The target is the chorismate mutase AroH.

Target sequence: MVRGIRGAITVEEDTPEAIHQATRELLLKMLEANGIQSYEELAAVIFTVTEDLTSAFPAEAARQIGMHRVPLLSAREVPVPGSLPRVIRVLALWNTDTPQDRVRHVYLREAVRLRPDLESAQ

Starting nanobody, numbered sequentially rather than by an antibody scheme: QLQLVESGGGLVQAGGSLRLSCTASGSVYLMGWFRQGPGKEREFVAVINWEDGSAYYVDSVKGRFTISRDNAKNTLYLQMNSLKSEDTAVYYCAAIAVESGKFYFYWGKGTRVTVSS

This is the structural model for those sequences.
Amino acid sequence: MVRGIRGAITVEEDTPEAIHQATRELLLKMLEANGIQSYEELAAVIFTVTEDLTSAFPAEAARQIGMHRVPLLSAREVPVPGSLPRVIRVLALWNTDTPQDRVRHVYLREAVRLRPDLESAQ
Amino acid sequence: QLQLVESGGGLVQAGGSLRLSCTASGSVYLMGWFRQGPGKEREFVAVINWEDGSAYYVDSVKGRFTISRDNAKNTLYLQMNSLKSEDTAVYYCAAIAVESGKFYFYWGKGTRVTVSS
Repeated sequence: MVRGIRGAITVEEDTPEAIHQATRELLLKMLEANGIQSYEELAAVIFTVTEDLTSAFPAEAARQIGMHRVPLLSAREVPVPGSLPRVIRVLALWNTDTPQDRVRHVYLREAVRLRPDLESAQ
Repeated sequence: QLQLVESGGGLVQAGGSLRLSCTASGSVYLMGWFRQGPGKEREFVAVINWEDGSAYYVDSVKGRFTISRDNAKNTLYLQMNSLKSEDTAVYYCAAIAVESGKFYFYWGKGTRVTVSS
């Protein structure tokens, strides 16, 4: 079975250090919250960034924590006016027997405001 | 199976210091600390790359906590200074190991830290 894990976090400023730190924090929490025991369980990880984040690829942070064999893609988020600024979003594709309603989606920092109808890990 | 053994938890006054240790029974790629405060979810604290020593922290502990390693003893440390009541938690050692070309995650049983005001 393949399940999608959603993640989001805000970034304090547009610097490579801030982007990578926020991305590492988010990814590590997503792994912990879902009990992921091996990167081999991940089919791919997709990142989006809002237009005000331009200084680094969030996918580099995934490599910094050892996701060397996981396919990674970084993309620009849809620029809806009035949307929350400086957001990194993640969609992880997870090979698992976990039921859809047991997947833990993760929203950190100010990105908790993006949580529609799902409980998020704190 | 990789084994992780934490130690160093205890009771400490706010503003005080503690040093946590975690010994791994085998080869690791990356080690770090998570914590779970009363009634809260487990959260990331810090991680260190075992080969190059690169360290990364959650913002709330930056400048107060230092993660380090001793390769000879295969031991991870967390030096916690300027402790605050909100640092009260069970601290879990975590590791990423490579076994037969695959990456696996391991967790310790945790060590309790209580910061009194």

All structures and binding changes described here were computed, not measured.

The first mutant carried the swap Y29T, and its predicted binding was greatly reduced relative to the starting design. Binder Tyr29 had rested against target Ile65 and Gly66, where a helix gives way to a loop, and formed a hydrogen bond with His68. The threonine mutant could not be placed on the target with confidence. Threonine keeps a hydroxyl group but was probably too short to reach the same partners.

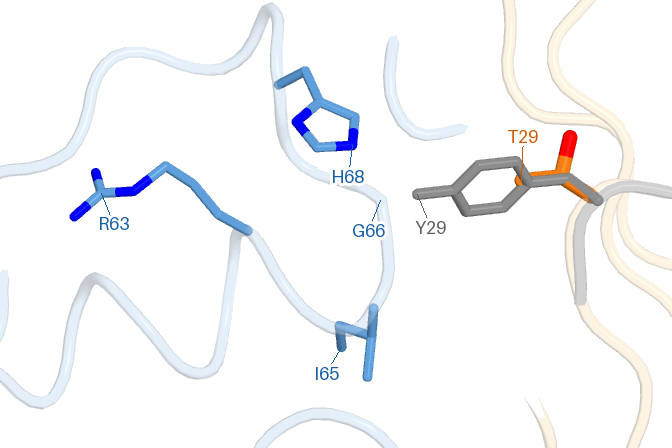
Y29T laid onto the earlier design's pose, with the old side chain gray, the new one orange and target Arg63, Ile65, Gly66 and His68 blue. Here and below, any dashes link polar atoms that lie close in one sampled model; some don't hold up in repeat predictions, and the text doesn't count them.

F103E, also made in the starting design, produced a large predicted loss. The ring of binder Phe103 had lain against target Tyr39 and Gly66, while its backbone bonded to Ser38. No reliable pose emerged with glutamate. One plausible reason is that it brought a negative charge to a partly nonpolar patch close to the target's own Glu40.

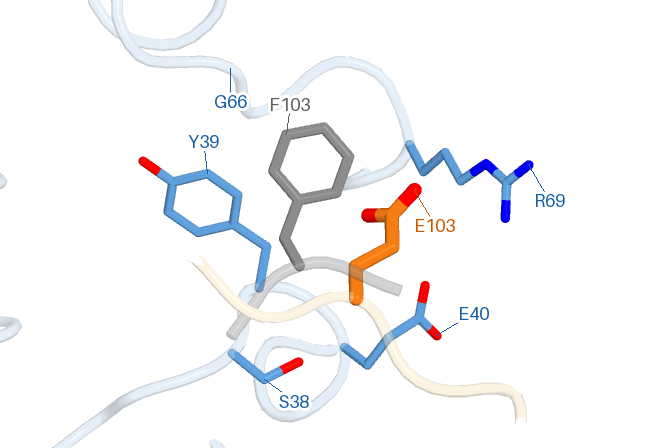
F103E beside target Ser38, Tyr39, Glu40, Gly66 and Arg69.

The Y29L mutant was far inferior by the score, and the starting design remained the current lead. Leucine offers nonpolar bulk that might suit target Ile65, but it has neither a flat ring nor a hydroxyl to bond with target His68, and the mutant's placement was uncertain. Together with the threonine result, this suggested that the site favored tyrosine's combination of reach, ring and polar tip.

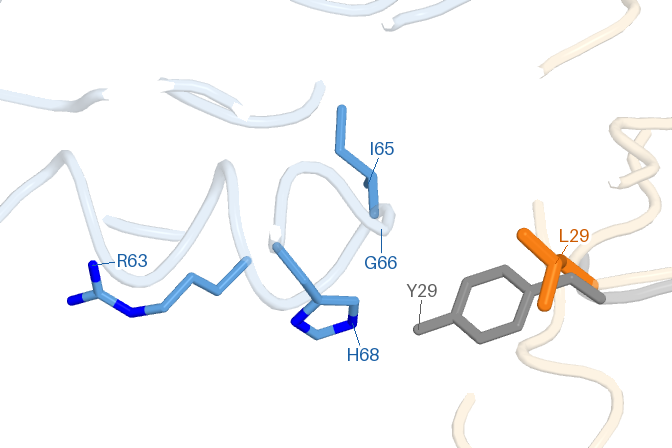
Y29L laid onto the earlier design's pose, near target Arg63, Ile65, Gly66 and His68.

Swapping in L30V was expected to reduce affinity sharply. Binder Leu30 had made a hydrophobic contact with Ile65, on a target helix, and the valine mutant had no dependable binding geometry. Although the swap looks conservative, valine is a carbon shorter and branches closer to the backbone, so it may have been unable to span the gap.

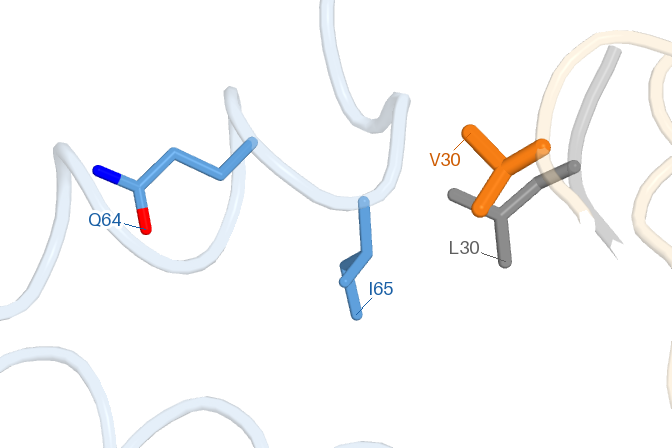
L30V with target Gln64 and Ile65.

With F103Y, predicted binding improved, and this mutant became the current lead. Binder Tyr103 kept the contacts with target Tyr39 and Gly66 and the backbone hydrogen bond to Ser38, and it added a backbone-to-backbone bond with Tyr39. Elsewhere, binder Phe105 picked up target Ile36, while binder Asp59 came near the like-charged target Glu12. Because the new bond involved the main chain, the gain may have reflected better seating of the binder loop more than any direct action of the hydroxyl.

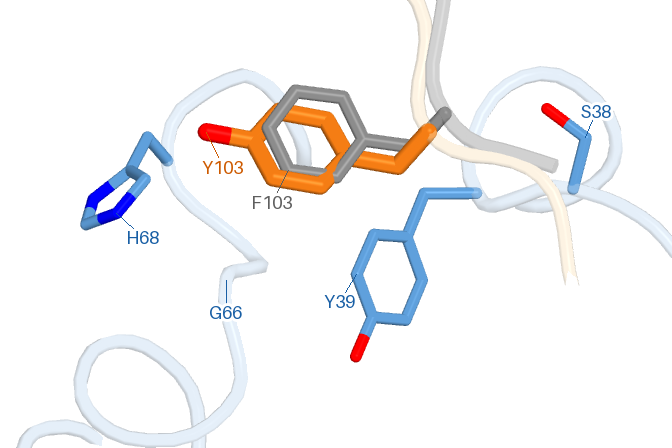
F103Y among target Ser38, Tyr39, Gly66 and His68.

F105V gave a predicted gain and was carried forward along with Tyr103. Binder Phe105 had spread across target Leu31 and the loop from Ile36 to Tyr39. Valine touched only Gln37 and preserved the main-chain hydrogen bond with it. Meanwhile, binder Ile96 regained a contact with target Tyr39 seen in the starting design, and binder Tyr103 reached target His68. The smaller side chain may have let its neighbors settle closer, outweighing the contacts it gave up.

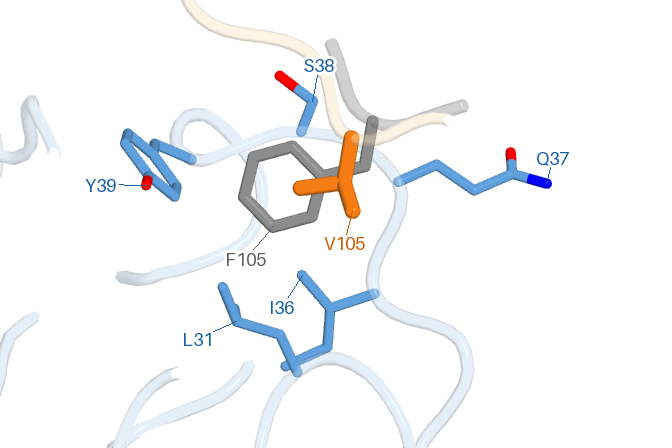
F105V with target Leu31 and the stretch from Ile36 to Tyr39.

The Y104S mutant was inferior to the current lead by the score. Binder Tyr104 had leaned on Ser38 in the target loop, whereas serine only grazed Gln37 and Ser38. Removing the ring probably took away useful contact surface between the binder's backbone anchors at 103 and 105.

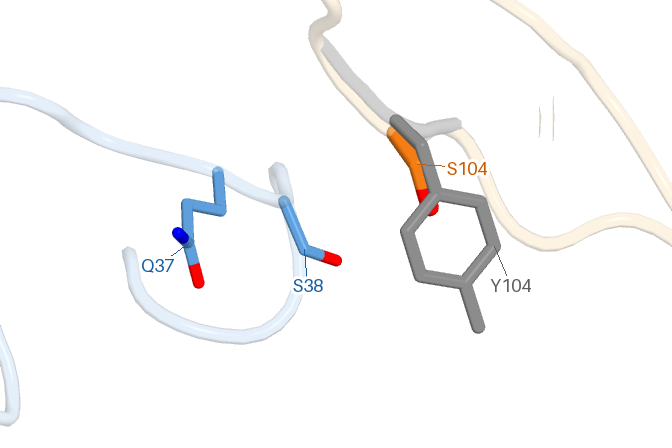
Y104S next to target Gln37 and Ser38.

Y103E reduced predicted binding severely. Binder Tyr103 had touched target Tyr39, Gly66 and His68 while its backbone bonded to Ser38 and Tyr39. With glutamate, the complex could no longer be modelled reliably. The same residue had now fared badly in two backgrounds, strengthening the inference that negative charge was unwelcome here.

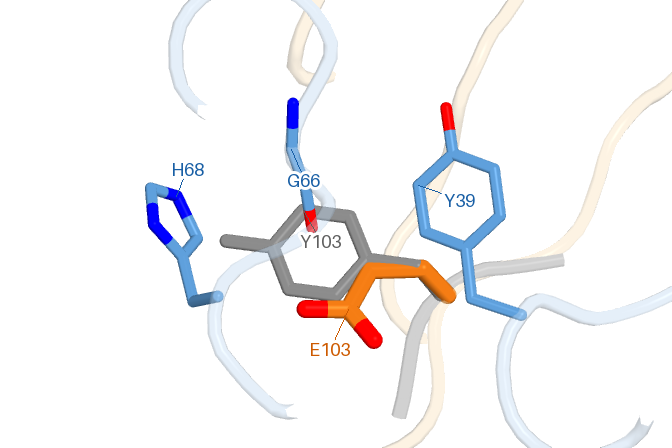
Y103E facing target Tyr39, Gly66 and His68.

A large predicted loss followed from Y104V, so the current lead kept Tyr104. That tyrosine had covered target Ser38, but the valine mutant gave no trustworthy pose for comparison. Since the smaller serine had cost less, lost bulk could not be the whole explanation. Valine's branching beside the backbone may also have fitted poorly.

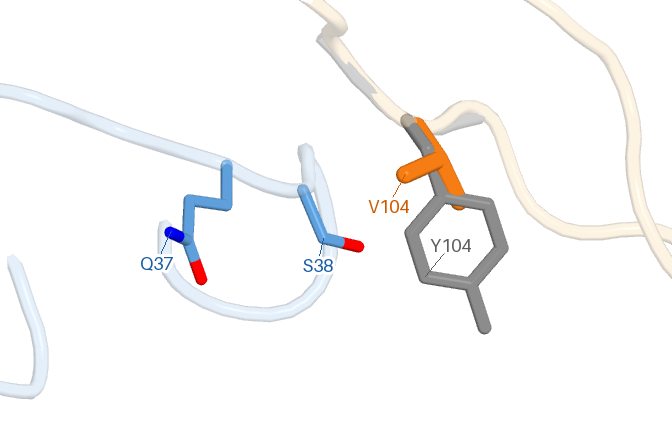
Y104V alongside target Gln37 and Ser38.

The I96M swap was expected to reduce affinity greatly. Binder Ile96 had sat against the ring of target Tyr39, and the position of the methionine mutant on the target was left in doubt. Both side chains are hydrophobic, so shape was the likelier cause: methionine is longer and more flexible, and may not have supported the ring as compact isoleucine did.

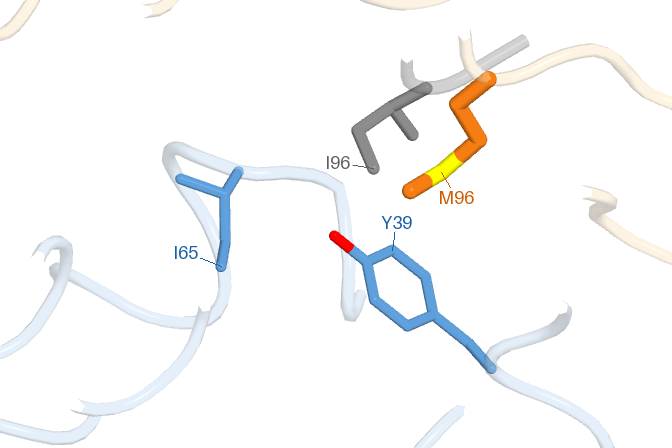
I96M near target Tyr39 and Ile65.

By the score, V105W was far inferior to the current lead. Tryptophan retained valine's contact and backbone bond with target Gln37 and extended to Leu28 and Leu31 on a target helix. Those extra hydrophobic contacts brought no net benefit, perhaps because the bulky indole kept the surrounding binder loop from fitting closely.

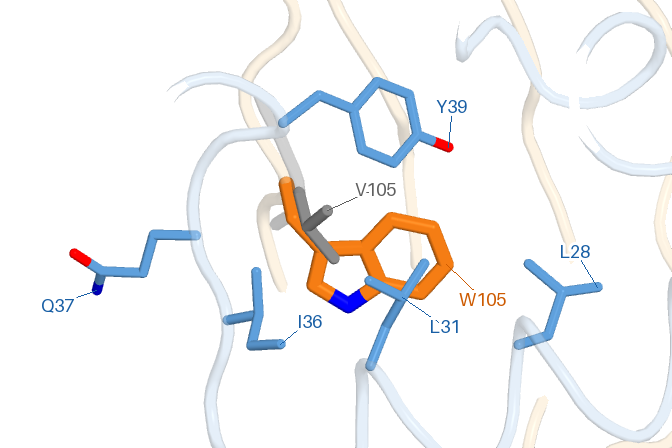
V105W with target Leu28, Leu31, Ile36, Gln37 and Tyr39.

Predicted binding fell steeply with Y103I. Isoleucine maintained the backbone bonds to target Ser38 and Tyr39 and still touched Tyr39 and Gly66, losing only the contact with His68. So small a difference did not explain so large a loss. Branching at the beta carbon may have strained this hydrogen-bonded stretch of binder backbone.

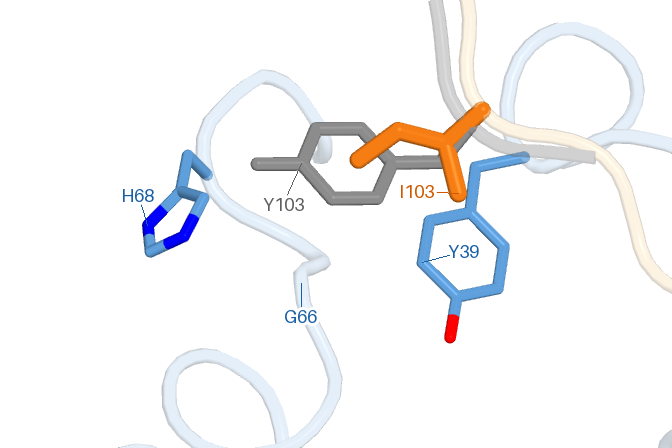
Y103I beside target Tyr39, Gly66 and His68.

Y103K was expected to enhance affinity, and the current lead now carried Lys103 with Val105. Lysine had the same target partners as isoleucine, with backbone bonds to Ser38 and Tyr39 and packing against Tyr39 and Gly66. It too gave up target His68, but binder Tyr29 now lay against that residue. Lysine's unbranched chain may have packed without crowding, and its charge may have suited the nearby target Glu40, although no salt bridge appeared.

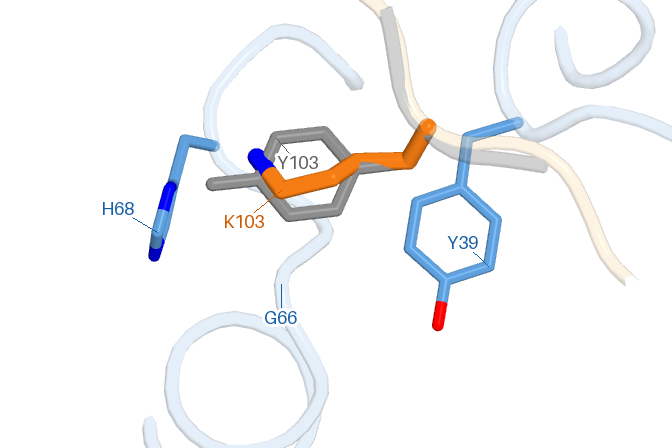
Y103K with target Tyr39, Gly66 and His68.

K103G left predicted binding essentially unchanged, and Lys103 was retained. Glycine lost the packing against target Tyr39 and Gly66 but kept the backbone bonds to Ser38 and Tyr39. Binder Ser100 gained a backbone hydrogen bond to target Arg69, while binder Tyr29 lost its bond to the backbone of target Gln64. These shifts may have offset one another, but the tolerance of glycine suggested that position 103 contributed mainly through its main chain.

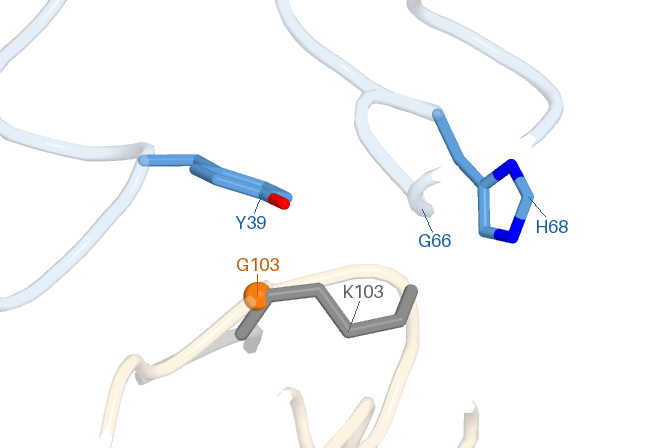
K103G near target Tyr39, Gly66 and His68.

Restoring the starting residue with V105F caused a large predicted loss. Phenylalanine again contacted target Leu31 and Ile36 through Tyr39, and kept the Gln37 backbone bond. However, binder Tyr29 lost its hydrogen bonds to the backbone of target Arg63 and Gln64, as well as its packing against Gln64. Bulk at 105 appeared to shift the binder at the expense of another part of the interface.

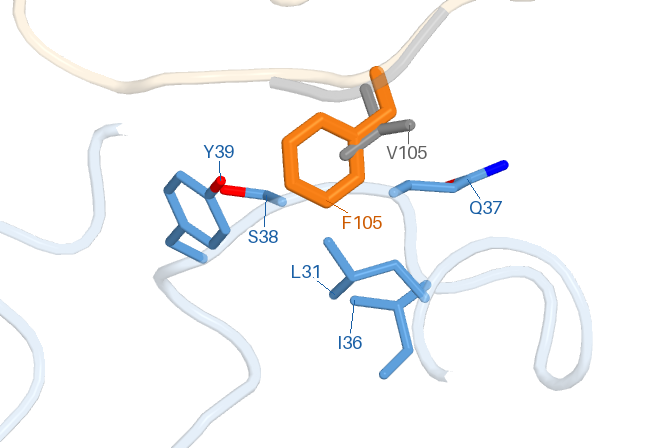
V105F among target Leu31, Ile36, Gln37, Ser38 and Tyr39.

The V105L mutant had reduced predicted binding, so Val105 stayed. Leucine held the backbone bond with target Gln37 and touched Leu31 and Tyr39 as well as Gln37, but binder Tyr29 again lost its bond and packing with target Gln64. The penalty was milder than with either aromatic residue, consistent with a cost that grew with side-chain size.

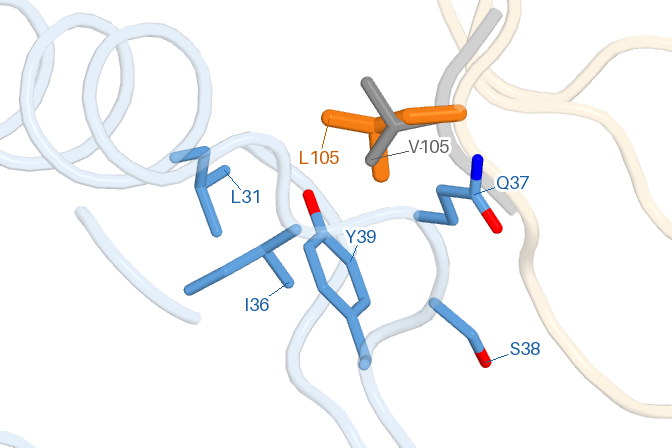
V105L beside target Leu31, Ile36, Gln37, Ser38 and Tyr39.

The best design overall combined F103K and F105V. It was far superior to the starting nanobody by the score, and its interface was predicted with confidence.

Final sequence: QLQLVESGGGLVQAGGSLRLSCTASGSVYLMGWFRQGPGKEREFVAVINWEDGSAYYVDSVKGRFTISRDNAKNTLYLQMNSLKSEDTAVYYCAAIAVESGKKYVYWGKGTRVTVSS

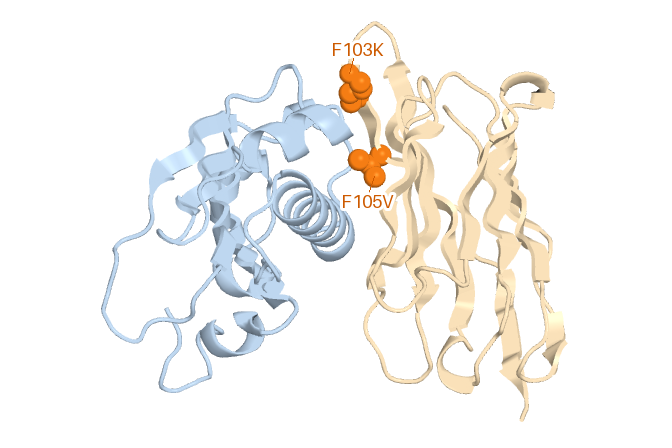
The whole final complex, with the target pale blue, the binder pale orange and the side chains changed by F103K and F105V as orange spheres.

Against AroH, the predictions favored a binder whose backbone at 103 and 105 formed hydrogen bonds with target Gln37 to Tyr39. At 105, compact valine was preferred to leucine, phenylalanine or tryptophan, even though these touched more of the target. At 103, lysine and glycine did about equally well, ahead of the aromatic residues. Other binder positions favored their original side chains over the alternatives tried: Tyr29 for packing and hydrogen bonding along target Arg63 to His68, Leu30 for reaching Ile65, Ile96 for supporting Tyr39, and Tyr104 for covering Ser38.

The rest of the modelled interface was never varied. Binder Phe34, Phe44, Val47, Tyr56, Tyr57 and Trp107 lined the target helix from Gln21 to Glu32. Binder Glu41 formed salt bridges with target Lys29 and Arg104, as did binder Arg42 with target Glu32.

The predictions argued against glutamate or isoleucine at 103, smaller side chains at 29, 30 and 104, methionine at 96, and added bulk at 105, which could gain local contacts while loosening those of binder Tyr29.